# Designing a nanobody against Burkholderia immunity protein 70

How can a small binder grip a surface that mixes greasy side chains, exposed backbone and scattered charges? Nonpolar groups need a close fit, while polar groups need partners to replace the water they give up. That is the problem posed by this site on immunity protein 70 of a Burkholderia polymorphic toxin system.

Target sequence: MSVGVRVGSIVDEVGASSFFNSFFSTIWGLLEPKGPGTKYPVVSSEFYEGSVSAQHVEKALEELRAIREELKNFPPTAVIWDYEDRSKQPPWGSDISSDITSMSNYFVSSTGRDLFDLLIEAFDDAKQNKSDVAIEEV

Starting nanobody (VHH): EVQLVESGGGLVQAGGSLRLSCVASGIDISKKLMAWYRQPPGNERDWVATIFGENIRYADSVKGRFTVSRDNAKNTLYLQMNSLEPEDTATYYCWDDEYDIWGQGTLVTVSS

Backbone model:
Amino acid sequence: MSVGVRVGSIVDEVGASSFFNSFFSTIWGLLEPKGPGTKYPVVSSEFYEGSVSAQHVEKALEELRAIREELKNFPPTAVIWDYEDRSKQPPWGSDISSDITSMSNYFVSSTGRDLFDLLIEAFDDAKQNKSDVAIEEV
Amino acid sequence: EVQLVESGGGLVQAGGSLRLSCVASGIDISKKLMAWYRQPPGNERDWVATIFGENIRYADSVKGRFTVSRDNAKNTLYLQMNSLEPEDTATYYCWDDEYDIWGQGTLVTVSS
């Protein structure tokens, strides 16, 4: 199943749901030692569950920027593909491009975009338009 | 119900080319995360390439020689293999992430 991020009439494609789950799984496992949603609740819980209300969009932006900064401290081999099944690996295993230097630039969408850039731009648009942000099947 | 069927394997001399096909049924492969793997005789299955929408990645051992493409109208994933070497001898499999399914494989034998 492929998913994207909707703001109003615009949908930005992210890619396979397993891939997007790896983004959340990595946050949970590397950045939230007290459990999923405990440090970055808007991104790692509310957004993960399907949507972020317009009134929480600015908080989501703050969390995304902080998450991106923290992930610079982790090598690409630290990825957690599936939080609930730690035996699962990305299709490419440990064959990671030299251009990917940390978990902060590890995630690239199906359209070739840096996932953090994609999400931050979507949430910025939502902030300006006072819109919700939703995950949906594309 | 969901099936992947590889074809196009065969015997080829070193330096030659082959194009493998993976025809999907029961799923729409457009924009899906899919991959090619290969299993050399007597060895484990190795990752060859991944296609994820427009994002395509290759194992170092095949970069510049192999190309993945997708024909959405035919619901078919391709692996174009050029400049084949005896080390490329393997059974080649396609894989779908959504259903975690594999094709039956197609044998490629590269003779020196």

Residues are numbered sequentially along each chain, not by an antibody scheme. Every structure and binding effect here is a model prediction, and none is an experimental finding. Each variant is built from the best design so far and compared with it.

## 1. Arginine 57 to methionine

The binder's Arg57, in CDR2, rests against the target's Trp92 and hydrogen-bonds to the backbone of target Asp95. Is binding enhanced by methionine here?

No, predicted binding is diminished. The model cannot place this variant reliably. Methionine keeps a long, flexible chain but has no side-chain hydrogen-bond donor, which may explain the loss.

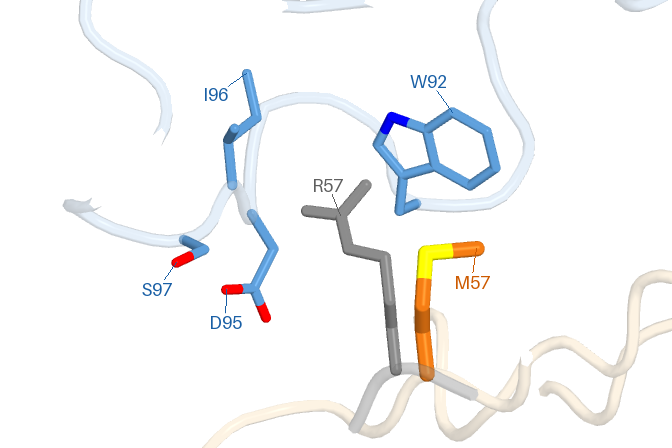
Arginine 57 to methionine near target Trp92 and Asp95, with the old side chain gray, the new one orange and target residues blue. Only one of the repeated predictions is pictured each time, with dashes for its possible hydrogen bonds; the text follows the consensus of the predictions, so the two can differ.

## 2. Threonine 50 to isoleucine and asparagine 55 to leucine

In the binder's CDR2, Thr50 lies against target Trp92, while Asn55 grazes target Val108, Ser109 and Ser110. Is the pair of edits enhancing, neutral or detrimental?

Strongly detrimental, by prediction. No dependable binding geometry emerges. Both edits replace polar groups with hydrocarbon, possibly crowding the site or forfeiting hydrogen bonds, but their effects cannot be separated.

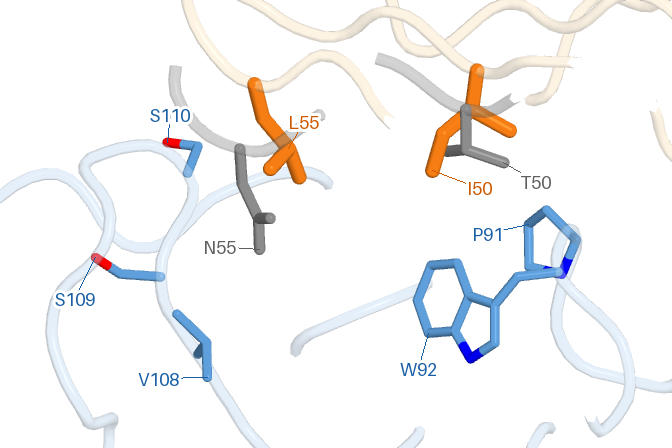
Threonine 50 to isoleucine and asparagine 55 to leucine, with target Trp92 and Val108 to Ser110.

## 3. Aspartate 97 to glutamate

The binder's Asp97, in CDR3, hydrogen-bonds to target Ser18. Would the binder bind better or worse with glutamate?

Worse, the model suggests, and its placement becomes uncertain. The charge is unchanged, so the extra methylene may carry the carboxylate past its partner.

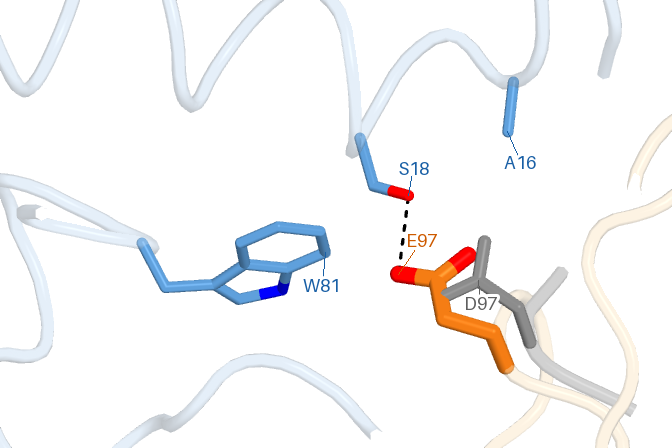
Aspartate 97 to glutamate, with target Ala16, Ser18 and Trp81.

## 4. Lysine 31 to asparagine

The binder's Lys31, in CDR1, forms a salt bridge with target Glu13. Does asparagine leave affinity intact?

No, predicted affinity drops. The modelled complex is too uncertain to show contacts, but a short, neutral amide probably cannot replace lysine's reach and charge.

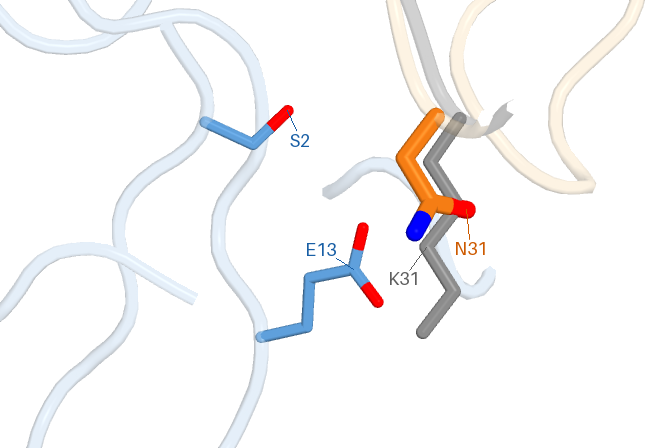
Lysine 31 to asparagine, with target Ser2 and Glu13.

## 5. Phenylalanine 52 to leucine

The binder's Phe52, in CDR2, covers target Gly15, Ala16, Phe19 and Ser110. Does leucine enhance binding?

No, binding is expected to weaken, and the model settles on no clear arrangement. Leucine is also nonpolar, so its branched shape may be what suits this patch poorly.

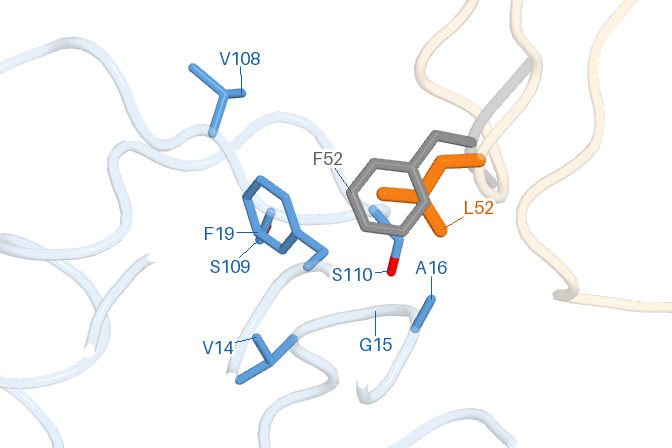
Phenylalanine 52 to leucine, with target Gly15, Ala16, Phe19 and Ser110.

## 6. Arginine 57 to isoleucine

The binder's Arg57 still contacts target Trp92 and the backbone of target Asp95. How would you classify isoleucine here: enhancing, neutral or detrimental?

Detrimental, with a large predicted loss and no trustworthy placement. Like methionine, isoleucine lacks arginine's charge and hydrogen-bond donors. Its shorter, branched chain may also reach the tryptophan less well.

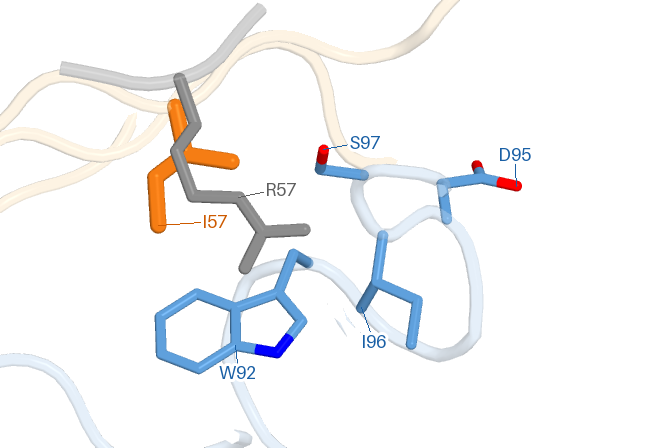
Arginine 57 to isoleucine, with target Trp92 and Asp95.

## 7. Lysine 32 to alanine

The binder's Lys32, in CDR1, only brushes target Met1. Would binding be better or worse with alanine?

Better, according to the model, and this becomes the best design so far. Ala32 has no lasting contact with the target, and the salt bridge from binder Lys31 to target Glu13 disappears. The contacts do not explain the gain.

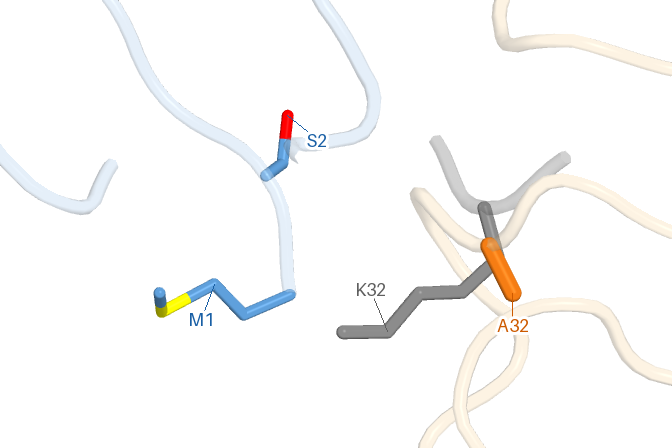
Lysine 32 to alanine, with target Met1 and Ser2.

## 8. Alanine 32 to methionine

The binder's new Ala32 makes no consistent target contact. Does methionine leave affinity intact?

No, predicted affinity drops sharply, and the binding arrangement becomes unclear. Alanine outperforms both lysine and methionine, which suggests that a small side chain suits this loop position. Ala32 stays.

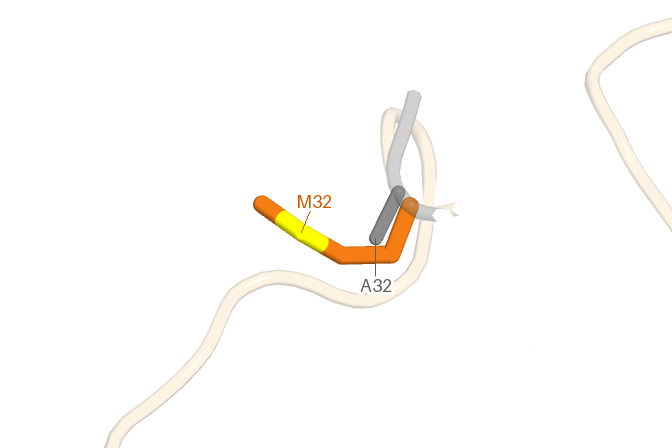
Alanine 32 to methionine, with no target residue close enough to draw.

## 9. Phenylalanine 52 to aspartate

The binder's Phe52 lies across target Gly15, Ala16, Phe19 and Ser110. Is binding enhanced by aspartate?

Yes, predicted binding is greatly enhanced, and the edit is carried forward. Asp52 sits against target Gly15 and hydrogen-bonds to the backbone of target Ala16. The salt bridge between binder Lys31 and target Glu13 also returns. These polar interactions plausibly outweigh the lost packing, and they are something leucine's side chain cannot offer.

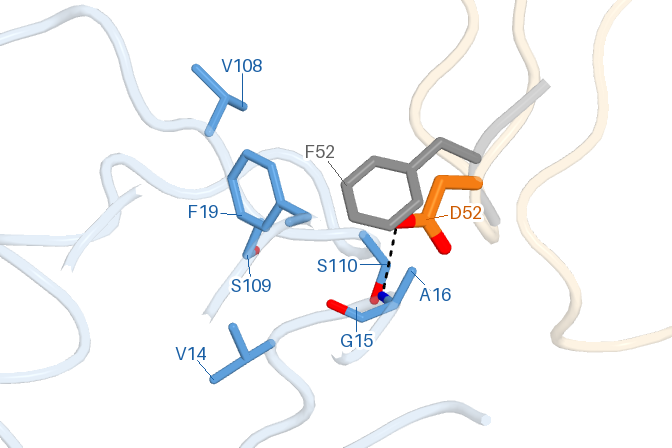
Phenylalanine 52 to aspartate, with target Gly15, Ala16, Phe19 and Ser110.

## 10. Aspartate 52 to methionine and isoleucine 56 to leucine

The binder's Asp52 engages target Gly15 and Ala16, while its CDR2 neighbor Ile56 has no regular target contact. Is this pair enhancing, neutral or detrimental?

Enhancing, in the prediction, so both edits join the best design so far. Met52 gives up the hydrogen bond but covers all four target residues that phenylalanine did. Leu56 stays clear of the target. Methionine's flexible, unbranched chain may fit better than a ring or a branch, though this variant alone cannot assign credit.

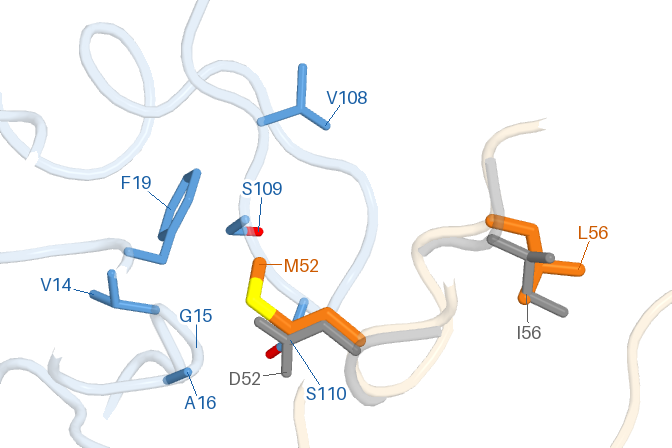
Aspartate 52 to methionine and isoleucine 56 to leucine, with target Gly15, Ala16, Phe19 and Ser110.

## 11. Threonine 50 to glycine

The binder's Thr50 leans on target Trp92. Would the binder do better or worse with glycine?

Much worse, the model predicts. Gly50 only skims target Pro91 and Trp92. Binder Leu33 gains contacts with target Trp81 and Trp92, and binder Trp47 replaces binder Tyr37 in hydrogen-bonding to the target's Pro91 backbone. Trp47 also leaves target Asp95, and the Lys31 salt bridge breaks. Removing the side chain probably opens a gap that shifts the interface.

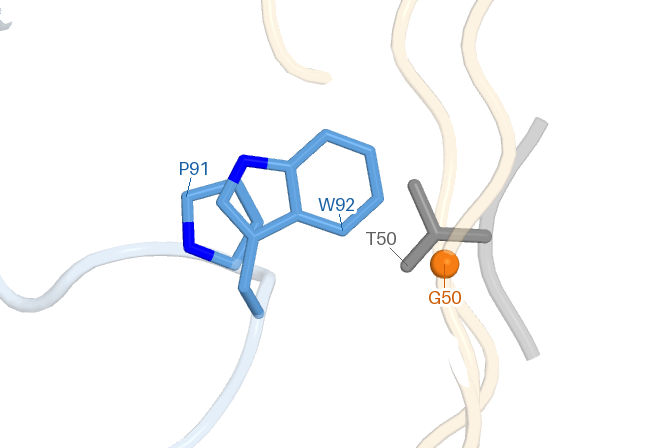
Threonine 50 to glycine, with target Pro91 and Trp92.

## 12. Methionine 52 to aspartate

The binder's Met52 spans target Gly15, Ala16, Phe19 and Ser110. With binder Leu56 retained, does aspartate leave affinity intact?

No, computed affinity drops. Asp52 again contacts target Gly15 and bonds to the target's Ala16 backbone, but misses Phe19 and Ser110. This isolates position 52: with Leu56 present, methionine is preferred, probably for its broader coverage.

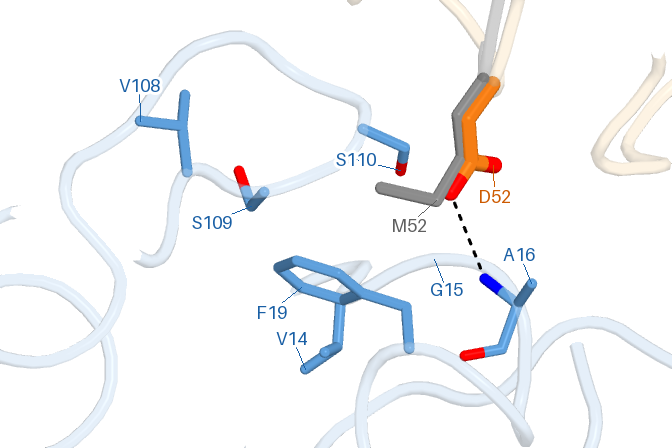
Methionine 52 to aspartate, with target Gly15, Ala16, Phe19 and Ser110.

## 13. Leucine 33 to tyrosine

The binder's Leu33, in CDR1, nestles against target Ala16 and Pro91. Does tyrosine enhance binding?

No, modelled binding is diminished. Tyr33 touches the same two residues, while the salt bridge from binder Lys31 to target Glu13 is lost. The larger ring may displace the loop without finding new partners.

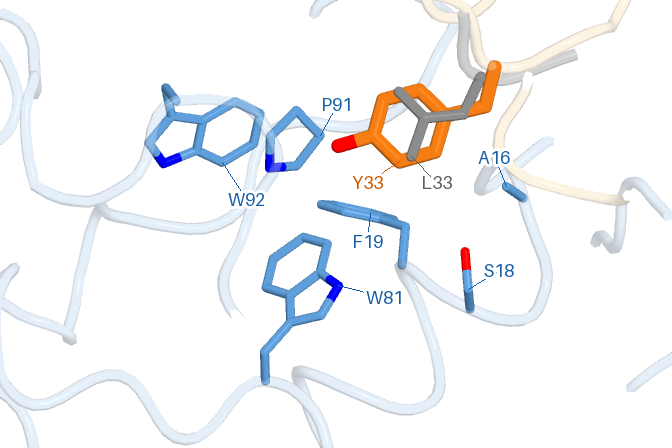
Leucine 33 to tyrosine, with target Ala16, Trp81, Pro91 and Trp92.

## 14. Tryptophan 95 to valine

The binder's Trp95, in CDR3, lies against target Pro91. Is valine enhancing, neutral or detrimental?

Markedly detrimental, by prediction. Val95 loses steady contact with the target. Binder Asp97 trades its hydrogen bond to target Ser18 for contact with Pro91, and binder Glu98 picks up target Ser17 and Ser18. Binder Leu33 leaves target Ala16, and the Lys31 salt bridge goes. Aromatic rings stack well on proline, and this one likely holds its neighbors in position.

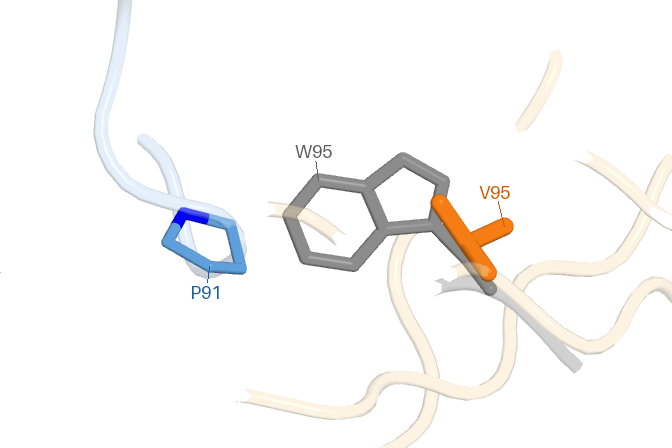
Tryptophan 95 to valine, with target Pro91.

## 15. Methionine 52 to tyrosine and glutamate 98 to phenylalanine

The binder's Met52 covers target Gly15, Ala16, Phe19 and Ser110, and its Glu98, in CDR3, hydrogen-bonds to the backbone of target Met1. Would binding be better or worse with both edits?

Far worse in the model, which finds no convincing arrangement. Tyrosine may crowd its patch, and phenylalanine cannot reproduce glutamate's side-chain hydrogen bond. Either edit, or both, could be responsible.

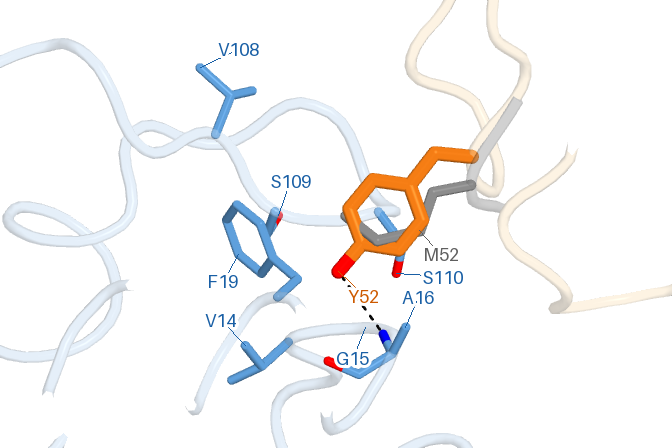
Methionine 52 to tyrosine, with target Gly15, Ala16, Phe19 and Ser110.

## The best design and what the target favors

Variant 10 is the best overall, with a confidently modelled interface and far better predicted binding than the start. Its net edits are lysine 32 to alanine, phenylalanine 52 to methionine and isoleucine 56 to leucine.

Final sequence: EVQLVESGGGLVQAGGSLRLSCVASGIDISKALMAWYRQPPGNERDWVATIMGENLRYADSVKGRFTVSRDNAKNTLYLQMNSLEPEDTATYYCWDDEYDIWGQGTLVTVSS

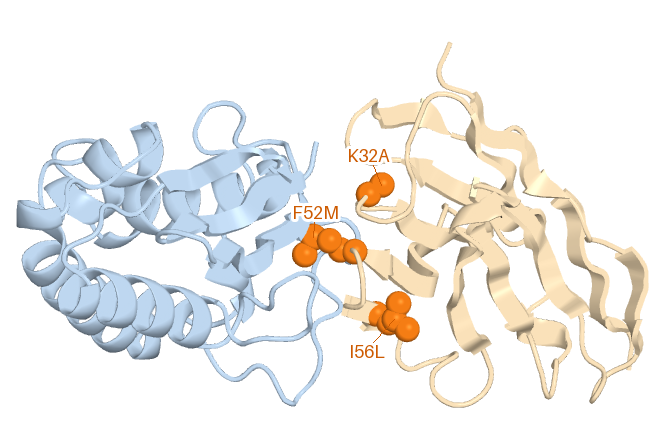
The final complex, with the target pale blue, the binder pale orange and side chains that differ from the start as orange spheres.

The predictions favor close packing around the target's Pro91 and Trp92. The binder supplies a large aromatic ring at Trp95, a moderate aliphatic chain at Leu33 and a compact side chain at Thr50, supported by framework residues Tyr37 and Trp47. At binder position 52, flexible methionine is favored over the target's Gly15, Ala16 and Phe19, with aspartate a weaker alternative.

Around that core, the predictions favor polar groups of the right length: binder Lys31 for target Glu13, and binder Asp97 for target Ser18. Binder Arg57 keeps its contact with target Trp92 and, in the final design, bonds to the backbone of target Tyr106. Binder Glu54 and Asn55 bond to the target backbone between Val108 and Ser110, and binder Glu98 to that of Met1, though none of these three was edited alone.

The predictions argue against bulk at binder positions 32 and 33, against hollowing out positions 50 or 95, and against a nonpolar replacement for Arg57. Hydrophobicity alone is a poor guide on this surface, where the favored side chains match both the shape of each patch and its polar partners.